An arginine on an exposed helix, with an acidic residue on either side of it along the same face, marks the site considered here on a DUF465 domain-containing protein from Burkholderiales. The binder is an antibody Fv. All structures and binding outcomes here are computed predictions, not measurements.

Target sequence: MNMRRANLAFAPPPLDSNLHSLSRQLIELRIEHADLDATIDRLAEASPQDELLLRRLKKRRLALRDQITRVENMLDPREPA

Starting design: VH: EVQLVESGGGLVQPGGSLRLSCAASGFTLGPYFIHWVRQAPGKGLEWVASIDLHVDYTSYADSVKGRFTISADTSKNTAYLQMNSLRAEDTAVYYCARFSFDSLDYWGQGTLVTVSS VL: DIQMTQSPSSLSASVGDRVTITCRASQSISKWLAWYQQKPGKAPKLLIYSASSLQSGVPSRFSGSRSGTDFTLTISSLQPEDFATYYCQQSLKTRLTFGQGTKVEIK

This is the structural model for those sequences.
Amino acid sequence: MNMRRANLAFAPPPLDSNLHSLSRQLIELRIEHADLDATIDRLAEASPQDELLLRRLKKRRLALRDQITRVENMLDPREPA
Amino acid sequence: EVQLVESGGGLVQPGGSLRLSCAASGFTLGPYFIHWVRQAPGKGLEWVASIDLHVDYTSYADSVKGRFTISADTSKNTAYLQMNSLRAEDTAVYYCARFSFDSLDYWGQGTLVTVSS
Amino acid sequence: DIQMTQSPSSLSASVGDRVTITCRASQSISKWLAWYQQKPGKAPKLLIYSASSLQSGVPSRFSGSRSGTDFTLTISSLQPEDFATYYCQQSLKTRLTFGQGTKVEIK
């Protein structure tokens, strides 16, 4: 498994210390996740599939979901609306 | 305001090299496929190369494979196209464009590369 | 690679005309086709994605449709700012391919 150049795929962006910056970061992460979901669904329709690319994209989606959950917990830890 | 700005085009002799830059602003480049698309004078659009940094993916059109290298630098939020062994048929305006969801939603203004003796 | 065959290569029309441009894929691409508009000296601009979805900020006179591997861009009432070249593009595969373009000229 090749990591992104300089292992940037595993390094989350630096977290800002205030809630406004965290909220903005969460919006950006959710947009990235939606784009990634759409990309995986679209590329899975190809015949033949690019199976290596799809596997890497799915692994990235899992990591992104974990990152989103961590930021959500920082903003609203276990106290939904 | 998503923006992409290409630079680095110019006049070069056959066999020469150029490096194009695509500076992104208003979004983080790494999560998206970034494509280079070129257009020879008076001709249509031709896909050249693509990169997705987060999954270590690159691909190239057959006409440029082995001569061109696409790369990106997340610290500068910039993609690059290194063009070596240039030929007259590489003469074109080179665009970079962001692929989001299912289409190229933002394009740069283009940078002209002229390969001529 | 997936070939995109676009027709006509050019057409002449008057303001107010209904204009139809077609694009055929060499194999099934599902709905994964986009349409772009390009004016002289400018970068292409996205009009339609997913065969029929209108990009934000694009006038409603533009529409797209799909029948199998045949795709159509329609301009219901041509305006002066619509004289341009139009390209289709398949996005099912990351190796993108474009149609040859259709130049729409003033009659």

Numbering is sequential along each chain. Binder residues carry the prefix VH or VL, and residues without one, such as that arginine, Arg42, belong to the target. At the start, CDR-H1 and CDR-H3 lie along the helix from Glu32 to Arg42, the VL loops cover Arg42 to Ala46, and CDR-H2 meets a second helix from Leu53 to Arg60. Each candidate is made from, and compared with, the working design, meaning the best so far.

## Candidate 1

Is VH Pro31Gly a predicted gain, a loss, or neutral for binding?

Result: A large loss. The proline ring rests against Glu32, whereas glycine only grazes Glu32 and Arg60. Across the interface, VL Lys93 also loses its contact with Ala46. In this setting, proline's packing or stiffness may help seat the binder.

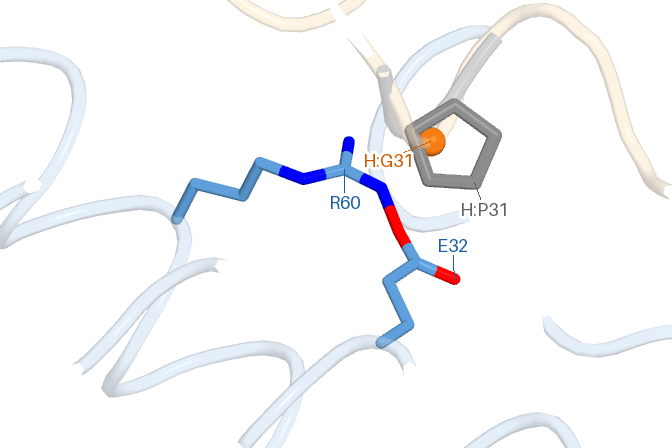
VH Pro31Gly beside Glu32 and Arg60, with the old side chain in gray, the new in orange and target residues in blue. Each close-up shows one of several predicted models, with close polar atoms joined by dashes; only those that persist from model to model count as bonds in the text.

## Candidate 2

Would the binder be expected to bind better or worse after VH Leu53Val/Phe101Asn?

Result: Much worse, apparently. VH Leu53 has no steady target contact, but VH Phe101 covers Ala34, Asp35 and Ala38 and makes backbone hydrogen bonds to Asp35 and Arg42. The variant cannot be placed reliably. A small polar amide probably suits the alanine patch poorly, though the two mutations are not tested separately.

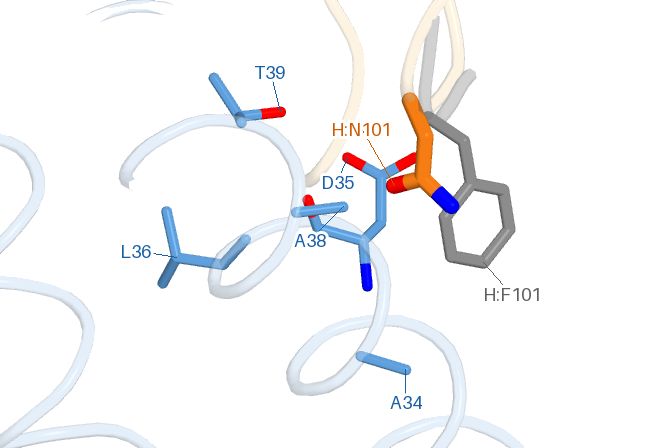
VH Phe101Asn near Ala34, Asp35 and Ala38, overlaid on the working design's pose.

## Candidate 3

Could VH Leu53Ile/His54Gly boost predicted affinity for the target?

Result: No, it likely reduces binding sharply. VH His54 lies against Arg60 and hydrogen-bonds to it, and the variant has no dependable pose. Removing the imidazole is a plausible cause, although isoleucine at VH 53 could also disturb the loop.

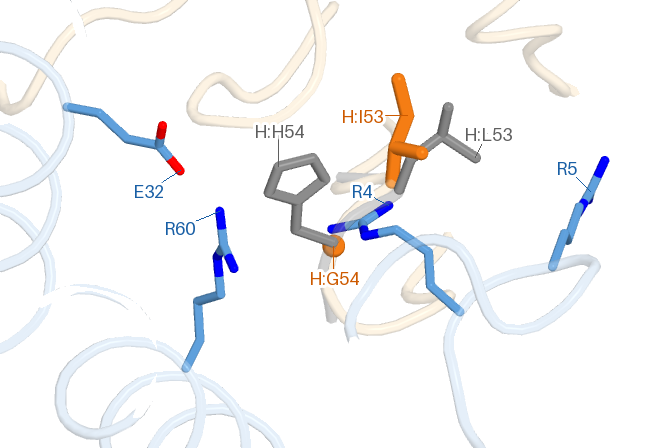
VH Leu53Ile/His54Gly near Glu32 and Arg60, overlaid on the working design's pose.

## Candidate 4

Does VL Lys93Gly count as a gain, a loss, or neutral for modelled binding?

Result: A loss. Lysine packs against Ala46, while glycine gives this up and makes a backbone hydrogen bond to Arg42. The new bond seemingly does not repay the lost packing or the added looseness in CDR-L3.

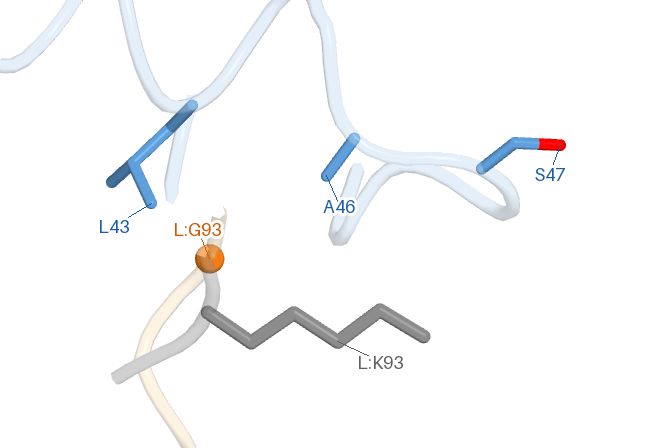
VL Lys93Gly with Leu43, Ala46 and Ser47.

## Candidate 5

Would predicted binding be better or worse after VH Val55Tyr/Asp102Gly?

Result: Far worse, it appears. VH Val55 fits against Arg56 and Leu57, with a backbone hydrogen bond to Arg56, while VH Asp102 only skims Arg42. No trustworthy pose emerges for the variant. Tyrosine may be too bulky for the valine's place, but the pairing leaves that uncertain.

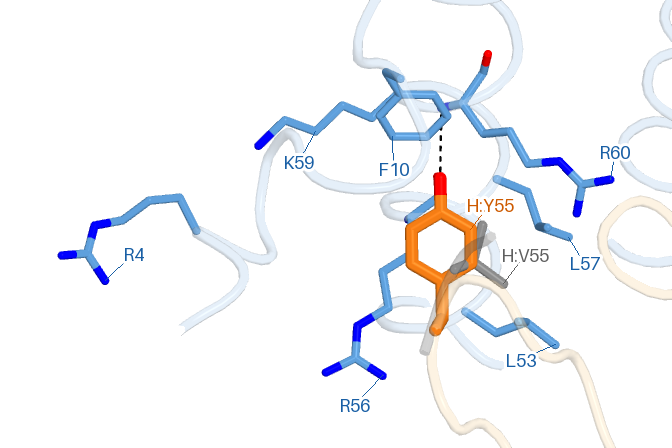
VH Val55Tyr among Leu53, Arg56, Leu57 and Arg60.

## Candidate 6

Could VL Ser30Asp strengthen the modelled interaction?

Result: No, it likely weakens it greatly. Serine hydrogen-bonds to Glu45, and with aspartate the binder finds no convincing placement. A carboxylate ordinarily cannot donate that bond, and it would probably repel the glutamate.

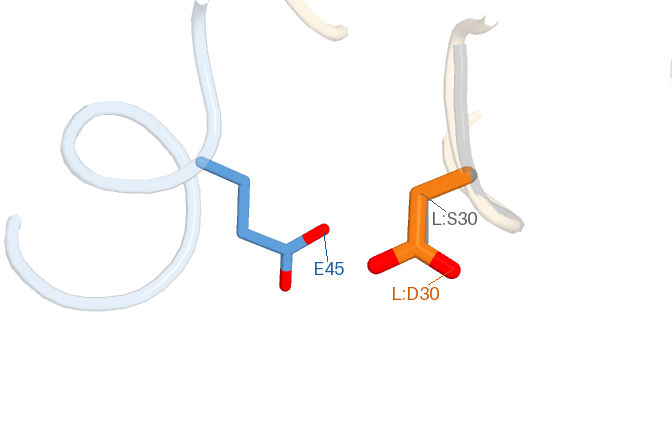
VL Ser30Asp beside Glu45, overlaid on the working design's pose.

## Candidate 7

Which label fits predicted binding for VL Ser30Trp/Ser91Phe: gain, loss, or neutral?

Result: Loss. The hydrogen bond from VL Ser30 to Glu45 and the backbone bond between VL Ser91 and Arg42 both disappear. The binder adopts a different pose, with tryptophan against His33 and Arg65 and phenylalanine just reaching Arg30. The original arrangement may lack room for the two large rings together.

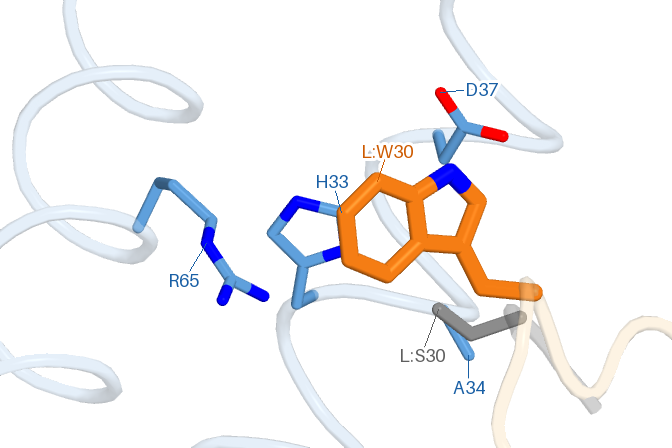
VL Ser30Trp near His33 and Arg65, with the old binder overlaid on the new pose.

## Candidate 8

Would the binder be expected to hold better or worse after VH Ser100Tyr/Asp102Gly?

Result: Better, and this becomes the working design. Serine's hydrogen bond to Asp35 gives way to a tyrosine ring lying on Ile31 and Asp35. Glycine, like the aspartate before it, hardly meets Arg42. The pose shifts, and VH Phe101 loses its backbone bond to Arg42. Covering the nonpolar Ile31 may outweigh the lost bonds, though the glycine could also contribute.

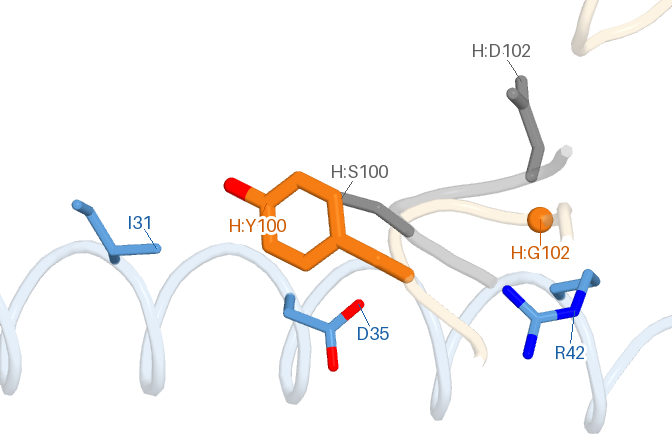
VH Ser100Tyr/Asp102Gly with Ile31, Asp35 and Arg42.

## Candidate 9

Could VL Trp32Arg raise the computed affinity?

Result: No, it likely lowers it severely. Tryptophan spans Arg42 and Glu45 and hydrogen-bonds to the latter, whereas the variant has no reliable pose. Arginine could in principle pair with Glu45, but losing the broad ring and placing a positive charge beside Arg42 probably cost more.

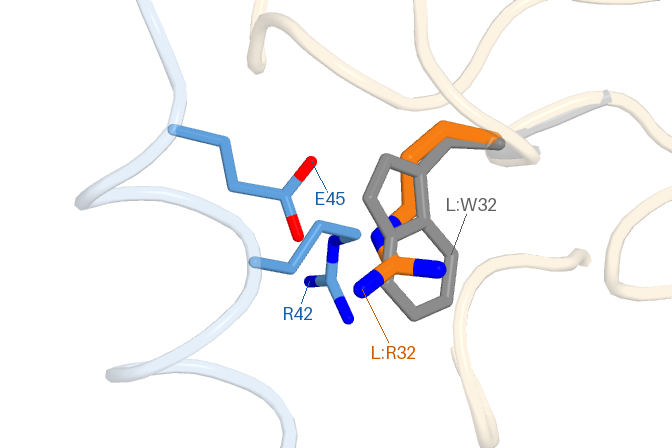
VL Trp32Arg beside Arg42 and Glu45, overlaid on the working design's pose.

## Candidate 10

Is VH Tyr57Phe/VL Ser91Gly a gain, a loss, or neutral for predicted binding?

Result: A large loss. VH Tyr57 rests on the target's Leu53, and VL Ser91 has its backbone bond to Arg42. The variant cannot be positioned with confidence. Both contacts look chemically possible with the replacements, so they do not explain the size of the drop.

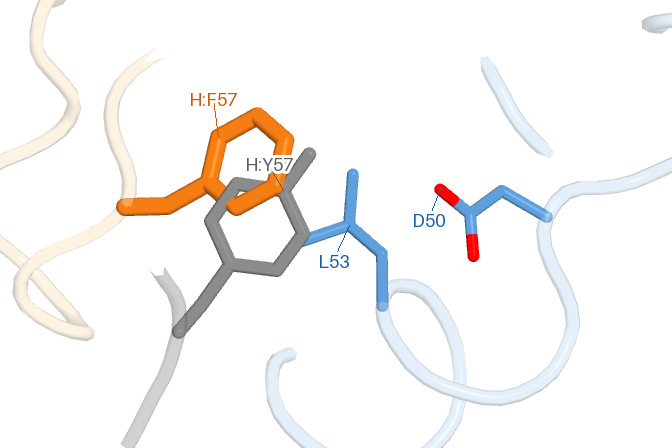
VH Tyr57Phe with the target's Asp50 and Leu53.

## Candidate 11

Would modelled binding be better or worse after VH Asp52Tyr/Phe99Val?

Result: Better, and both mutations are carried forward. Tyrosine packs against Leu57, which aspartate scarcely reaches, while valine largely gives up phenylalanine's contact with Arg42. As the pose shifts, VH His54 gains a hydrogen bond to Glu32, VH Phe33 leaves Leu53, and VH Tyr100 leaves Asp35. An aromatic ring plausibly suits the leucine better than a charge does, but neither mutation can be credited alone.

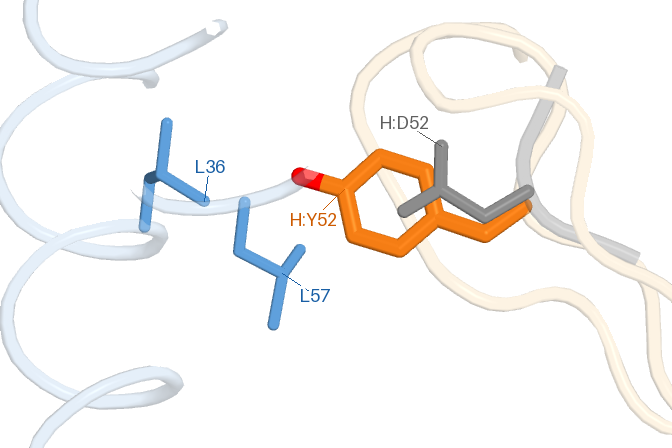
VH Asp52Tyr with Leu36 and Leu57.

## Candidate 12

Could VH Gly102Arg improve predicted affinity?

Result: No, binding likely falls steeply. Glycine sits at the fringe of Arg42, and the arginine variant yields no credible pose. Both aspartate and glycine have been accommodated here, which suggests that a long, positive side chain crowds or repels the target's arginine.

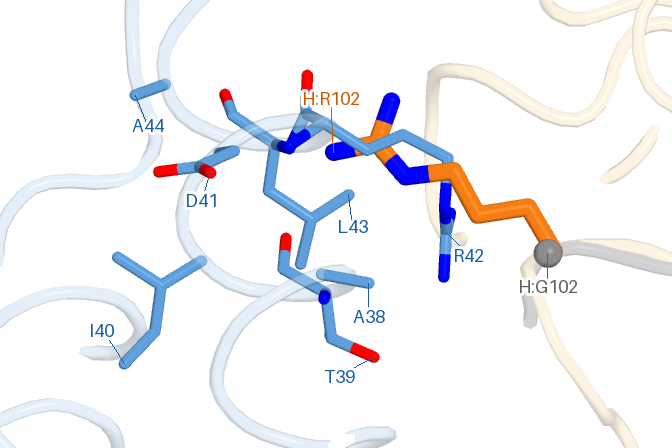
VH Gly102Arg near Ala38, Thr39 and Arg42, overlaid on the working design's pose.

## Candidate 13

How should VH Pro31Val be labelled for computed binding: gain, loss, or neutral?

Result: Neutral, so the working design keeps proline. Valine lies against Glu32 as proline does. The pose shifts and VH Phe33 regains Leu53, while VH His54 loses its bond to Glu32 and its packing against Arg60. These changes may roughly cancel.

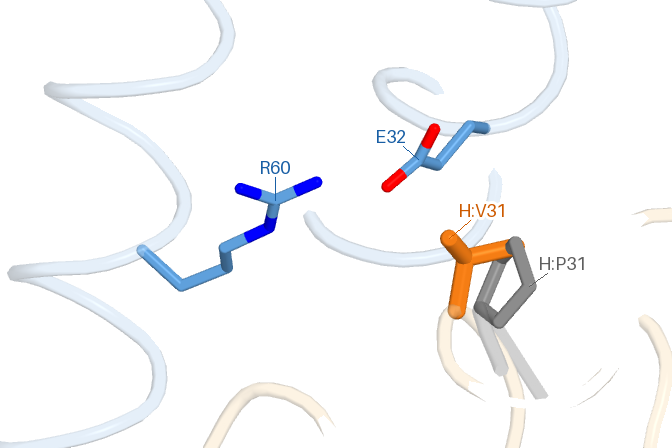
VH Pro31Val with Glu32 and Arg60.

## Candidate 14

Would the current working design be expected to bind better or worse after VH Pro31Gly?

Result: Better, and the glycine is kept. It again makes only glancing contact with Glu32, but now VH Tyr32 takes up that residue and VH Phe33 settles onto Thr39 and Leu53. VH His54 loses its bond to Glu32.

The same mutation is a large predicted loss in Candidate 1. With CDR-H2 and CDR-H3 since altered and the pose shifted, a flexible backbone may let the neighbouring rings fit more closely. A mutation's effect can reverse with its background.

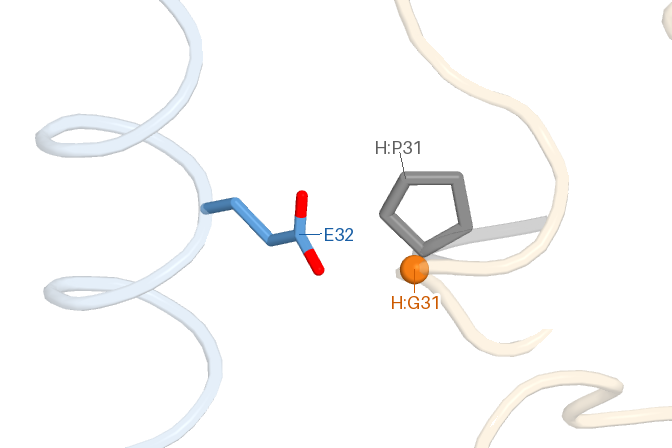
VH Pro31Gly beside Glu32.

## Candidate 15

Could VH Asp56Glu/VL Thr94Ala boost modelled affinity?

Result: No, binding likely stays level, and neither mutation is kept. Although the pose shifts, glutamate preserves the negative charge and the backbone hydrogen bond to Arg56. Alanine only brushes Leu43 and Leu53, where threonine packs against Leu43. That packing appears dispensable, unless the glutamate offsets its loss.

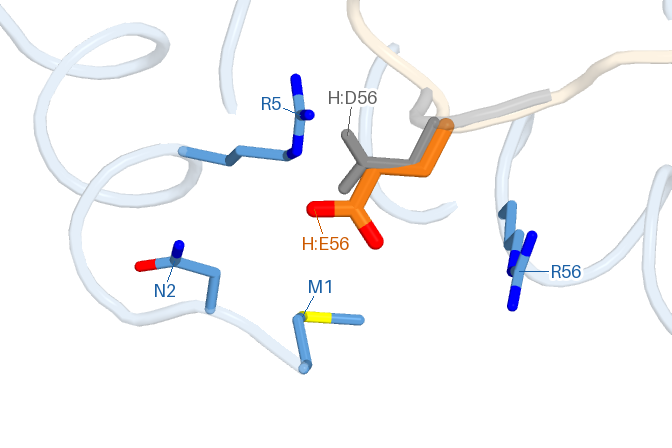
VH Asp56Glu near Arg5 and Arg56, with the old binder overlaid on the new pose.

## Candidate 16

Is the prediction for VH His54Gln/VL Thr94Phe a gain, a loss, or neutral?

Result: A large loss. Glutamine retains histidine's hydrogen bond and packing with Arg60, and phenylalanine reaches Leu53 as well as Leu43. However, VH Phe33 loses Thr39, Leu43 and Leu53 and meets Leu57 instead. The new ring may displace VH Phe33 from its patch, though a cost from glutamine cannot be excluded.

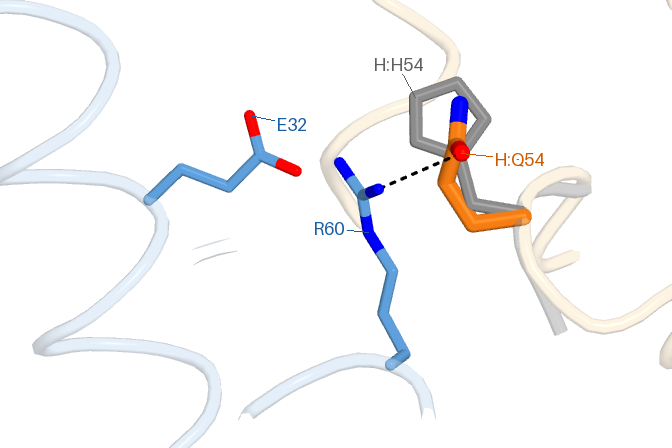
VH His54Gln with Glu32 and Arg60.

## Candidate 17

Would computed binding be better or worse after VH Gly31Tyr/VL Leu92Ala?

Result: Worse, apparently. Tyrosine lies across Glu28, Leu29 and Glu32, where glycine offers almost no contact. Meanwhile, leucine's packing against Glu45 and Ala46 is replaced by alanine's faint contact with Arg42, Leu43 and Ala46. The loss on VL may outweigh the added surface on VH, or glycine's flexibility may be missed.

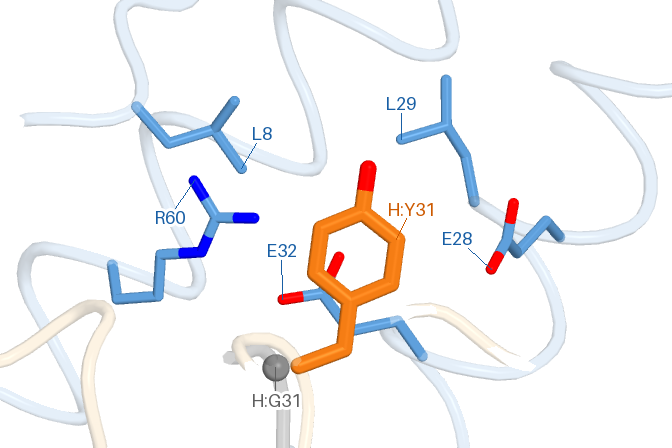
VH Gly31Tyr near Glu28, Leu29 and Glu32, with the old binder overlaid on the new pose.

## Candidate 18

Could VH Val99Tyr increase predicted affinity for the target?

Result: No, it likely reduces binding. Valine hardly reaches Arg42, whereas tyrosine packs against it and hydrogen-bonds to it. VH Tyr52 also gains Leu36, and VL Leu92 gains Arg42. These added contacts do not explain the decline.

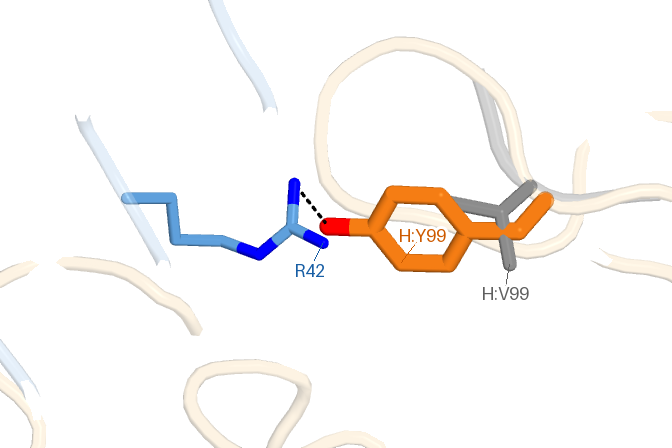
VH Val99Tyr beside Arg42.

## The resulting design

The best design overall is Candidate 14, which carries VH Pro31Gly/Asp52Tyr/Phe99Val/Ser100Tyr/Asp102Gly with VL unchanged. It is predicted to bind far better than the starting design, and its interface is modelled with confidence.

Final design: VH: EVQLVESGGGLVQPGGSLRLSCAASGFTLGGYFIHWVRQAPGKGLEWVASIYLHVDYTSYADSVKGRFTISADTSKNTAYLQMNSLRAEDTAVYYCARVYFGSLDYWGQGTLVTVSS VL: DIQMTQSPSSLSASVGDRVTITCRASQSISKWLAWYQQKPGKAPKLLIYSASSLQSGVPSRFSGSRSGTDFTLTISSLQPEDFATYYCQQSLKTRLTFGQGTKVEIK

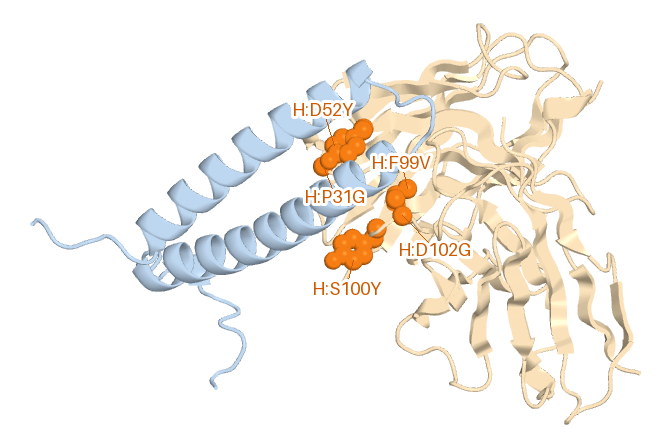
The whole final complex, with the target in pale blue, the binder in pale orange and side chains that differ from the start as orange spheres.

## What this target wants

The predictions favor aromatic rings over the nonpolar parts of both helices: VH Tyr100 on Ile31, VH Phe101 on Ala34 and Ala38, VH Phe33 on Thr39, Leu43 and Leu53, VH Tyr52 on Leu57, and VH Tyr57 on Leu53. VH Tyr32 covers Glu32 and Asp35. At the second helix's arginines, they favor keeping VH His54 against Arg60, along with a compact VH Val55 and either acidic residue at VH 56, both backbone-bonded to Arg56.

From Arg42 to Ala46, they favor the original VL residues: a small hydrogen-bond donor at VL 30, tryptophan at VL 32, serine at VL 91, and side chains long enough to pack at VL 92 and 93. Small residues suit VH 99 and 102, while glycine at VH 31 helps only with the other VH mutations in place.

The clearest things to avoid are a negative charge facing Glu45 and an arginine beside Arg42. Tyrosine at VH 99 is also disfavored despite its extra contacts. Large rings at VH 55 and at VL 30, 91 and 94 look risky too, though that evidence comes only from paired mutations.